# Mutating a nanobody against a Bradyrhizobium DUF736 domain-containing protein

Target sequence: MATIGNFTVNGNGFVGTVKTLALGTVKTKIVPAERTSDKAPDYRIFAGANIEFGAMWKKKSQDTGREYHSVKLDDPSFPAPIYATLVEVDGEEGHSLIWSRPSRD

Starting nanobody and first template, numbered sequentially: QVQLQESGGGLVQAGGSLRLSCAASGSISSFDFVGWYRQAPGKQRELVAVINGRGIDYADSVKGRFTISRDNAKNTVYLQMDSLRPEDTAVYYCNADSLTNVDLDYWGQGTQVTVSS

Computed backbone of the complex, before any changes:
């Protein structure tokens, strides 16, 4: 599990950074999207002003009923998509983007 | 409109330190990002350090050597540069930016930092 980004609420979306060893630090905005279907993302994710490289969905946990934000980042330069969760930081303003390496037992 | 003015650049020997300042003509607390970029001759401009809300990020090449800070009451952003290397030689630019409003992207004129071996 790793924090790979930090975001602040900005209007109806989020603004912050994504940081990985390969990407470095990338200024990132998460912008509300017009929903066209139940499967369409609720947000689109951009590097800088205009380079889309991800999407985010509001989801509801079947176990707890709580909403969470599921994130997919993908770009032709990535060897595989990056899947993460955007979570509110307890006791602080802001949200963290949390990535986990899948476990193999 | 906000104007940004850098100061504190100069010539320094490797291993030395400099402190850059960026004075803003207006409030910087309302921008999504305030930070520093640099551009060496023949290279693309690169991010050095950025503040976003409470978050701070550094380029890997400067992490542990450089420290960004700001004073919102003085509308000033600082870059403390320690353990300087010849590879840090560049023009350093202050930036205040709002990604959600592309018309709010302001740059200073830059200050030269030269690190001699």
């Amino acid at each position: 599990m790793a924090t790979i980004g930090n975001f602040t609420v900005n209007g109806n979306g989020f603004v912050g950074t994504v940081k990985t060893l390969a990407l470095g630090t990338v200024k990132t905005k998460i912008v509300p999207a017009e929903r066209t279907s139940d499967k369409a993302p609720d947000y689109r994710i951009f590097a800088g002003a205009n380079i889309e490289f991800g999407a985010m969905w509001k989801k509801k946990s079947q176990d707890t009923g709580r909403e969470y934000h599921s994130v997919k980042l993908d770009d032709p330069s990535f060897p595989a998509p990056i899947y993460a969760t955007l979570v509110e930081v307890d006791g602080e303003e802001g949200h963290s983007l949390i990535w986990s390496r899948p476990s193999r037992d | 409109q906000v104007q940004l003015q850098e100061s504190g650049g100069g010539l320094v020997q490797a291993g030395g330190s400099l402190r850059l300042s960026c004075a803003a003509s207006g409030s910087i607390s309302s921008f999504d990002f305030v930070g520093w970029y640099r551009q060496a001759p023949g290279k693309q401009r690169e991010l050095v350090a950025v503040i976003n809300g409470r978050g701070i990020d550094y380029a890997d090449s400067v992490k542990g050597r450089f420290t960004i800070s700001r004073d919102n009451a003085k509308n000033t952003v600082y870059l403390q540069m320690d353990s300087l290397r010849p590879e840090d030689t560049a023009v350093y630019y202050c930036n205040a930016d709002s990604l959600t409003n592309v018309d709010l992207d302001y740059w200073g004129q830059g200050t030269q930092v030269t690190v001699s071996s």

All structures and effects on binding here are computed rather than measured, and reflect how a structure prediction model judges the interface.

## Variant 1: N52G

The binder's Asn52, in CDR2, grazes target Asn6, Thr8, Val15, Gly16 and Thr17. What happens when glycine removes its side chain?

Prediction: The variant ranks far below the template and has no reliable placement on the target. Glycine may loosen the loop, since such light contacts hardly explain the drop.

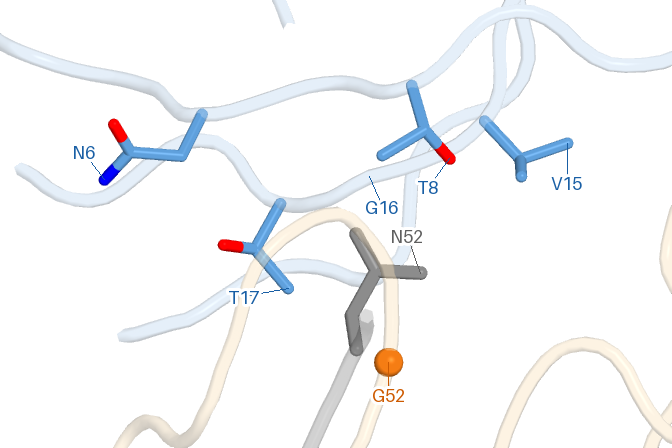
N52G is shown with the old side chain in gray, the new residue in orange, and target Asn6, Thr8, Val15, Gly16 and Thr17 in blue. The close-ups each come from a single predicted structure, whose polar contacts are dashed; the text goes by what most predictions agree on, which may be fewer bonds.

## Variant 2: D57L

Asp57 in CDR2 hydrogen-bonds to target Thr17 and rests against Thr25. Can leucine take its place?

Prediction: D57L ranks far worse, and its docking is uncertain. Leucine has a similar shape, but its nonpolar side chain cannot hydrogen-bond, which probably matters beside these threonines.

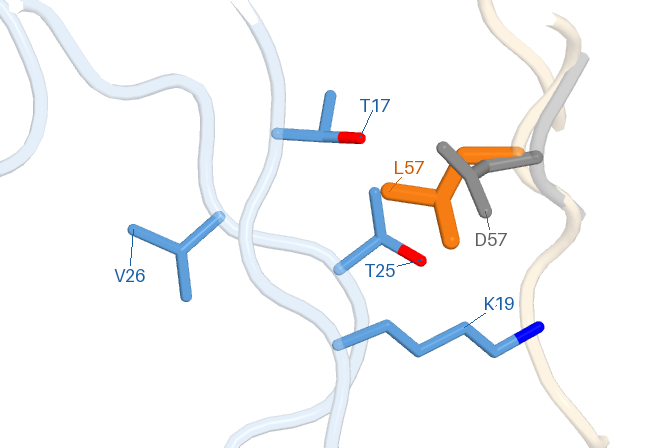
D57L is laid onto the template's pose near target Thr17, Lys19 and Thr25.

## Variant 3: L99I

Leu99 in CDR3 lies against target Lys27, Thr28, Lys29 and Gly48, with a backbone hydrogen bond to Lys29. How does its isomer isoleucine compare?

Prediction: L99I ranks better and becomes the template. Ile99 keeps those contacts and adds target Val15, suggesting that branching nearer the backbone fits this strand surface. Elsewhere, binder Asn52 gains a backbone hydrogen bond to target Thr8, binder Asp57 moves its hydrogen bond to target Thr25, and binder Lys63 no longer sits near the like charge of target Lys19.

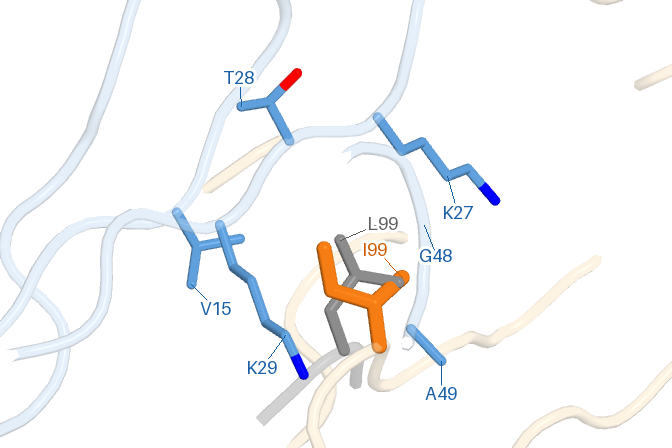
L99I appears among target Val15, Lys27, Thr28, Lys29 and Gly48.

## Variant 4: D32T/D57A/N95M

Asp32 in CDR1 touches target Val15, and Asn95 in CDR3 hydrogen-bonds to target Lys27. Binder Asp57 now has a salt bridge to target Lys19 besides its bond to Thr25. What if all three become less polar?

Prediction: The combination is computed to be strongly unfavorable, with no dependable pose. Lost polar bonds are a likely cause, though no single mutation can be blamed.

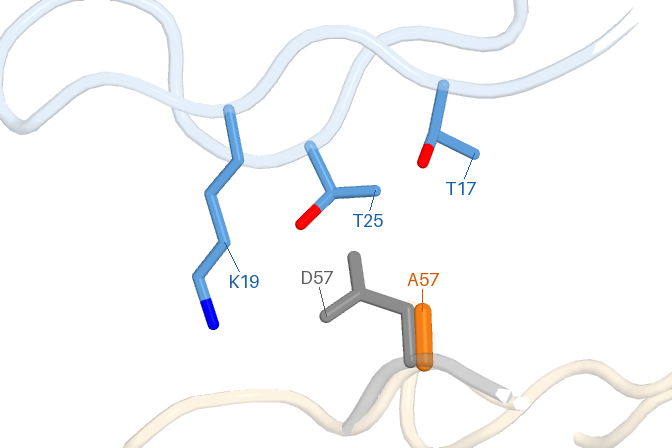
D57A is overlaid on the template's pose beside target Thr17, Lys19 and Thr25.

## Variant 5: F33R/D57N/Y58F

Phe33 in CDR1 covers target Val15, Gly16 and Lys27. In CDR2, Asp57 pairs with target Lys19, which also hydrogen-bonds to the backbone of binder Tyr58. How do arginine, asparagine and phenylalanine fare at these positions?

Prediction: They rank far lower, and the model finds no convincing arrangement. Adding a positive charge and removing a negative one near target lysines may contribute, but the effects are not separated.

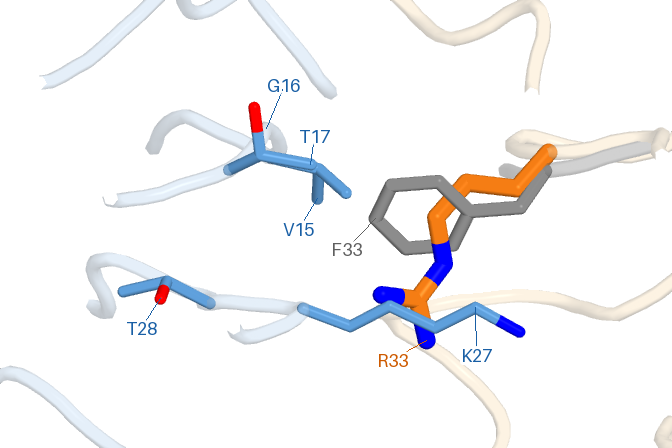
F33R is superimposed on the template's pose near target Val15, Gly16 and Lys27.

## Variant 6: D57E

Binder Asp57 engages target Lys19 and Thr25. What does the same charge do on a side chain one carbon longer?

Prediction: D57E ranks much worse, leaving the binding mode unresolved. Charge alone seems insufficient, and aspartate's shorter reach may be what positions it.

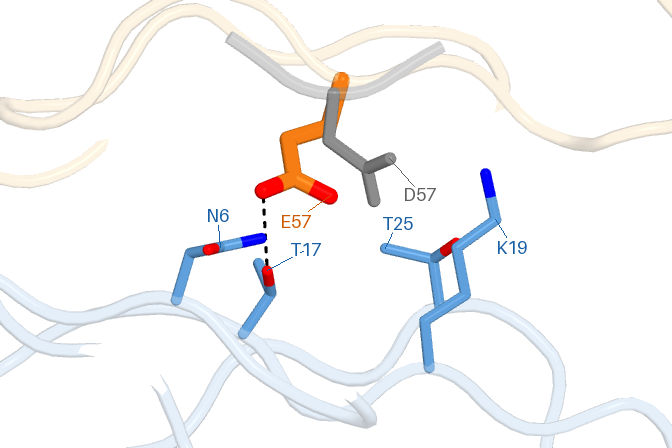
D57E is drawn with target Asn6, Thr17, Lys19 and Thr25.

## Variant 7: N52V

Binder Asn52 contacts target Val15, and its backbone hydrogen-bonds to target Thr8. How does nonpolar valine do here?

Prediction: This variant ranks far lower and cannot be placed with confidence. In this template, the loop may rely on asparagine's polarity or backbone preferences.

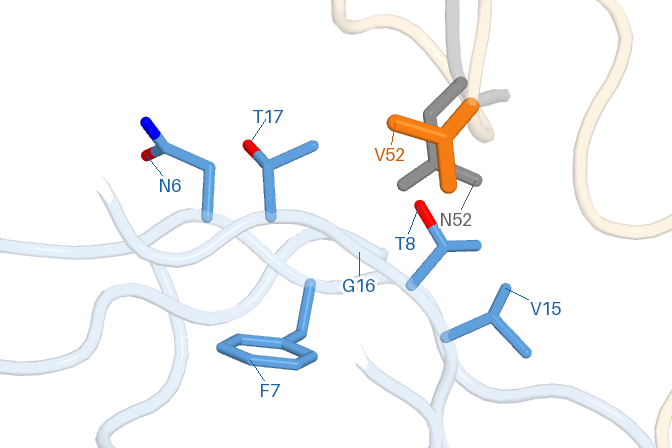
N52V is shown near target Thr8, Val15, Gly16 and Thr17.

## Variant 8: S98T

Ser98 in CDR3 makes no consistent contact with the target. What follows when threonine adds a methyl group?

Prediction: S98T is computed to be highly unfavorable, and no trustworthy pose emerges. The contacts do not explain this.

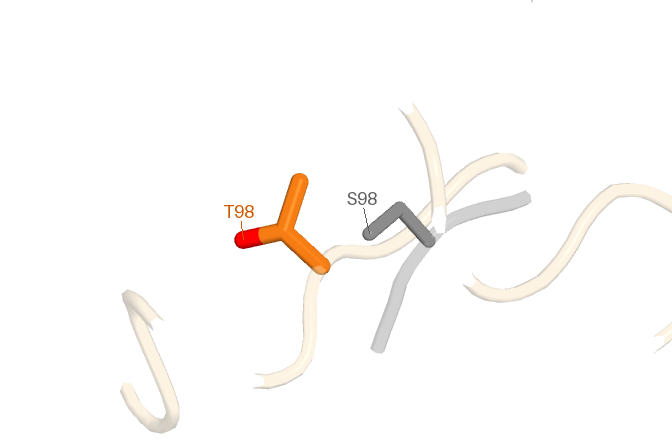
S98T is shown with no target residue close enough to draw.

## Variant 9: F33L

The ring of binder Phe33 lies over target Val15, Gly16 and Lys27. Can leucine, also hydrophobic, stand in?

Prediction: F33L ranks far worse, without a settled pose. A flat ring may cover the backbone exposed at target Gly16 in a way leucine cannot.

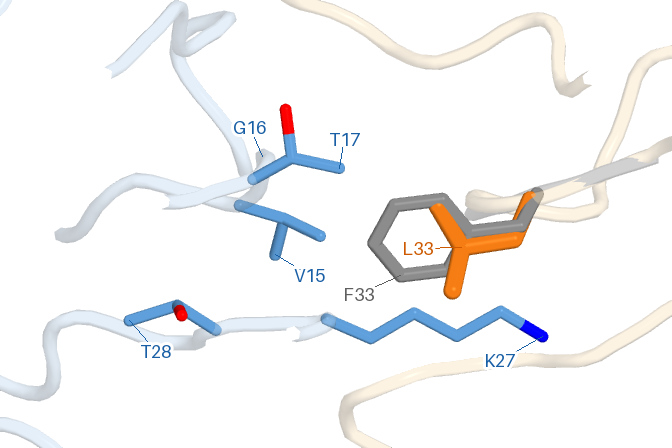
F33L is laid onto the template's pose by target Val15, Gly16 and Lys27.

## Variant 10: F33L/D57N/I99R

Binder Phe33 and Ile99 both touch target Val15 and Lys27, while binder Asp57 pairs with target Lys19. What comes of replacing the ring, neutralizing the acid and putting arginine at 99?

Prediction: The trio ranks much lower, and its placement is unclear. F33L alone already causes a large drop, so the other mutations cannot be judged.

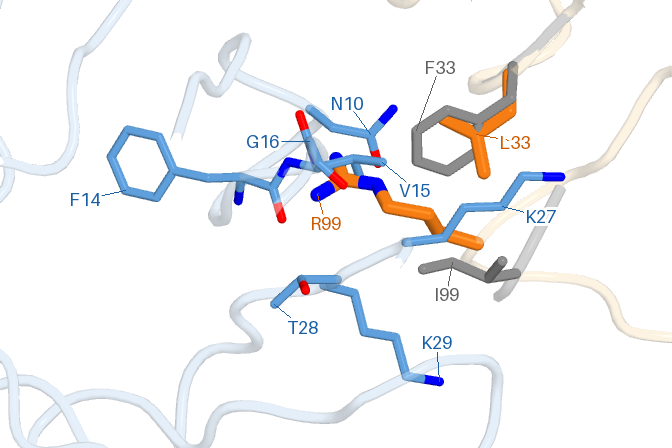
I99R and F33L are overlaid on the template's pose near target Val15, Gly16, Lys27 and Lys29.

## Variant 11: N52H

Binder Asn52 meets target Thr8 and Val15. What does a larger polar residue, histidine, do there?

Prediction: N52H ranks worse. His52 lies against target Phe7, Val15 and Gly16 and hydrogen-bonds to Thr8 and the Val15 backbone. However, binder Asp57 trades its bonds to target Lys19 and Thr25 for Thr17, and binder Asp32 leaves target Val15. These changes may outweigh the local gains.

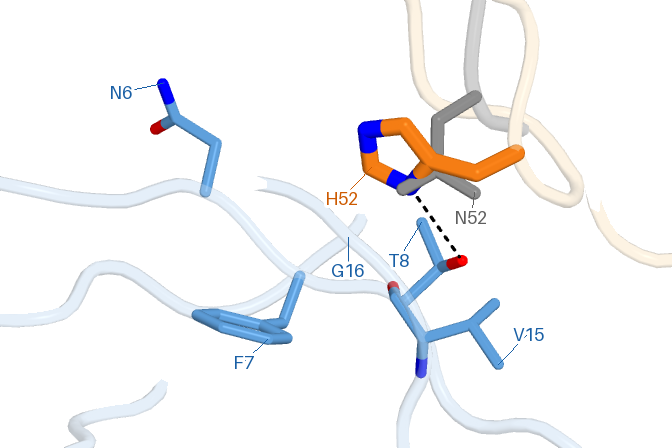
N52H appears with target Phe7, Thr8, Val15 and Gly16.

## Variant 12: R54A

Arg54 in CDR2 forms a salt bridge with target Glu92. What is the effect of trimming it to alanine?

Prediction: R54A ranks higher and joins L99I in the template. Ala54 nestles against target Asn6 and Phe7, a close fit that may be worth more than a flexible arginine's salt bridge. Binder Asn52 loses its bond to target Thr8. Binder Asp57 again trades target Lys19 and Thr25 for Thr17, so that exchange need not be costly.

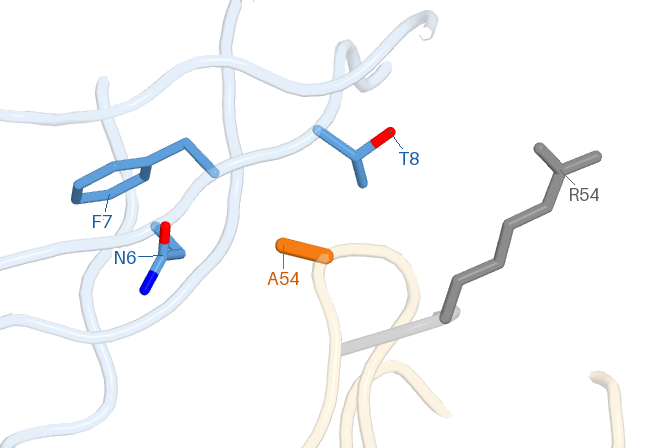
R54A is shown by target Asn6, Phe7 and Thr8, with the old binder laid onto the new pose.

## Variant 13: S98T

Binder Ser98 still lacks a regular partner on the target. How does threonine fare with R54A present?

Prediction: It again ranks far lower, with uncertain docking. No contact accounts for this, although the shape of CDR3 could be involved.

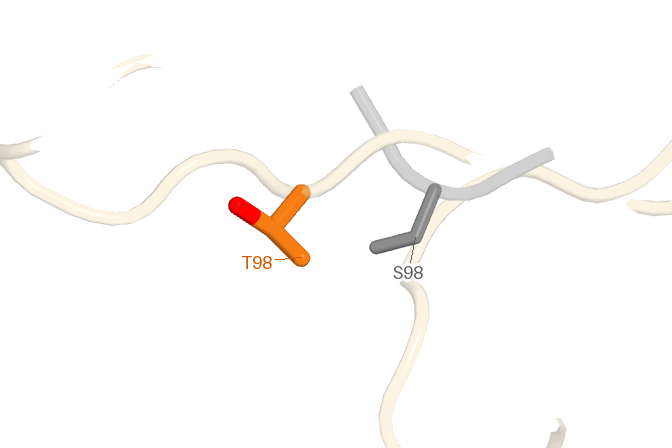
S98T appears without any target residue in drawing range.

## Variant 14: N52V/D57E/L104Y

Binder Asn52 now only brushes target Gly16 and Thr17, binder Asp57 hydrogen-bonds to that threonine, and Leu104 in CDR3 has no persistent target contact. What do valine, glutamate and tyrosine do together?

Prediction: The set is computed to be very unfavorable and yields no reliable complex. N52V and D57E each ranked far worse on the previous template, so either could contribute.

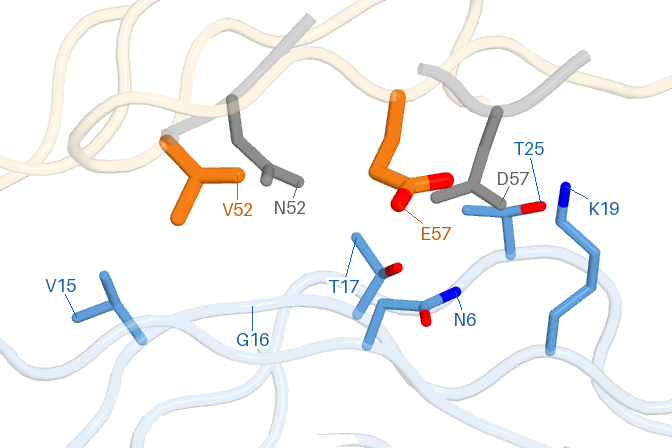
D57E and N52V are drawn with target Val15, Gly16, Thr17, Lys19 and Thr25.

## Variant 15: N52V

With binder Asn52 just skimming target Gly16 and Thr17, what does valine alone do in this template?

Prediction: N52V ranks far worse, its pose again in doubt. Those faint contacts offer little explanation.

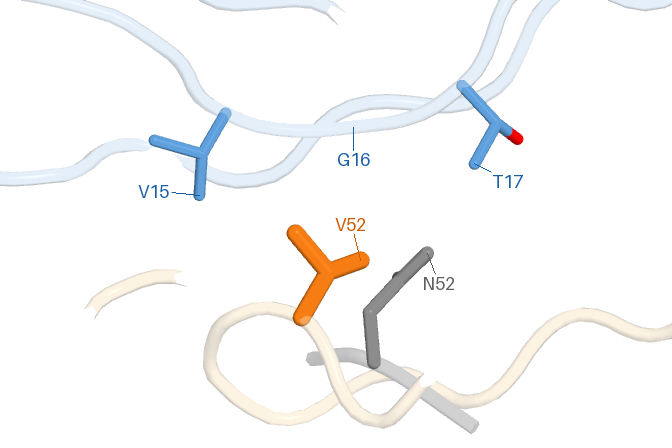
N52V is shown beside target Val15, Gly16 and Thr17.

## Variant 16: N52V/S98T/L104Y

Binder Asn52 lightly touches target Gly16 and Thr17, while binder Ser98 and Leu104 have no lasting target contacts. What happens when all three change?

Prediction: The combination ranks better and becomes the template. The pose shifts: Val52 rests on target Val15 and Gly16, the Thr98 backbone hydrogen-bonds to target Lys29, and Tyr104 grazes target Ala49. Binder Phe33 exchanges target Gly16 for Lys29, binder Asp32 leaves target Val15 to bond with Asn10, and framework Tyr37 loses its bond to target Lys27.

N52V and S98T each rank far worse alone, so the mutations probably depend on one another through the shifted pose. L104Y is never tried alone and cannot take the credit.

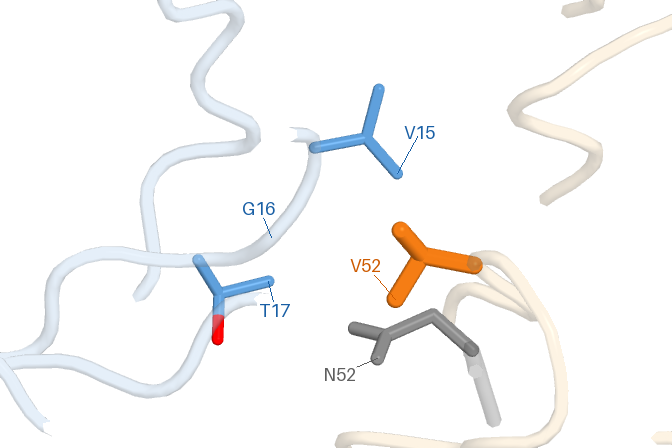
N52V is pictured with target Val15, Gly16 and Thr17.

## The final design: N52V/R54A/S98T/L99I/L104Y

Variant 16 is the best overall. It ranks far better than the start, and its predicted interface is moderately confident.

Final sequence: QVQLQESGGGLVQAGGSLRLSCAASGSISSFDFVGWYRQAPGKQRELVAVIVGAGIDYADSVKGRFTISRDNAKNTVYLQMDSLRPEDTAVYYCNADTITNVDYDYWGQGTQVTVSS

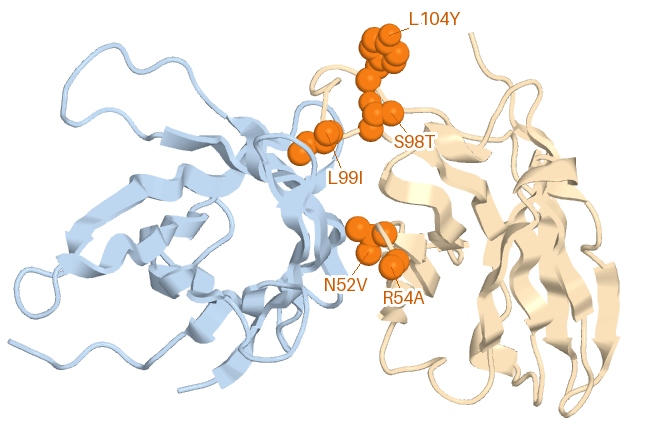
The final complex shows the target in pale blue and the binder in pale orange, with side chains that differ from the start as orange spheres.

## What this target wants from a binder

The predictions favor a hydrophobic cluster around target Val15, with an aromatic ring at binder position 33 and isoleucine at 99. In the final pose, Ile99 also meets target Asn10, Gly13 and Phe14. Further nonpolar contact comes from binder Val102 on target Val31 and Phe46, and from framework Leu47 on target Thr25.

They also favor acidic and polar partners for the target's lysines. Binder Asp57, Asp60 and the Tyr58 backbone engage target Lys19. Binder Asn95, Asp97 and Asp105 engage target Lys27, while binder Asp97 and the backbones of Thr98 and Asn101 engage target Lys29. At binder position 54, small alanine is preferred to arginine.

The predictions argue against replacing binder Asp57, even with glutamate, replacing Phe33 with leucine, or putting glycine or histidine at 52. Valine at 52 and threonine at 98 are favored only in the variant that combines them with tyrosine at 104, so those three are best treated as a set.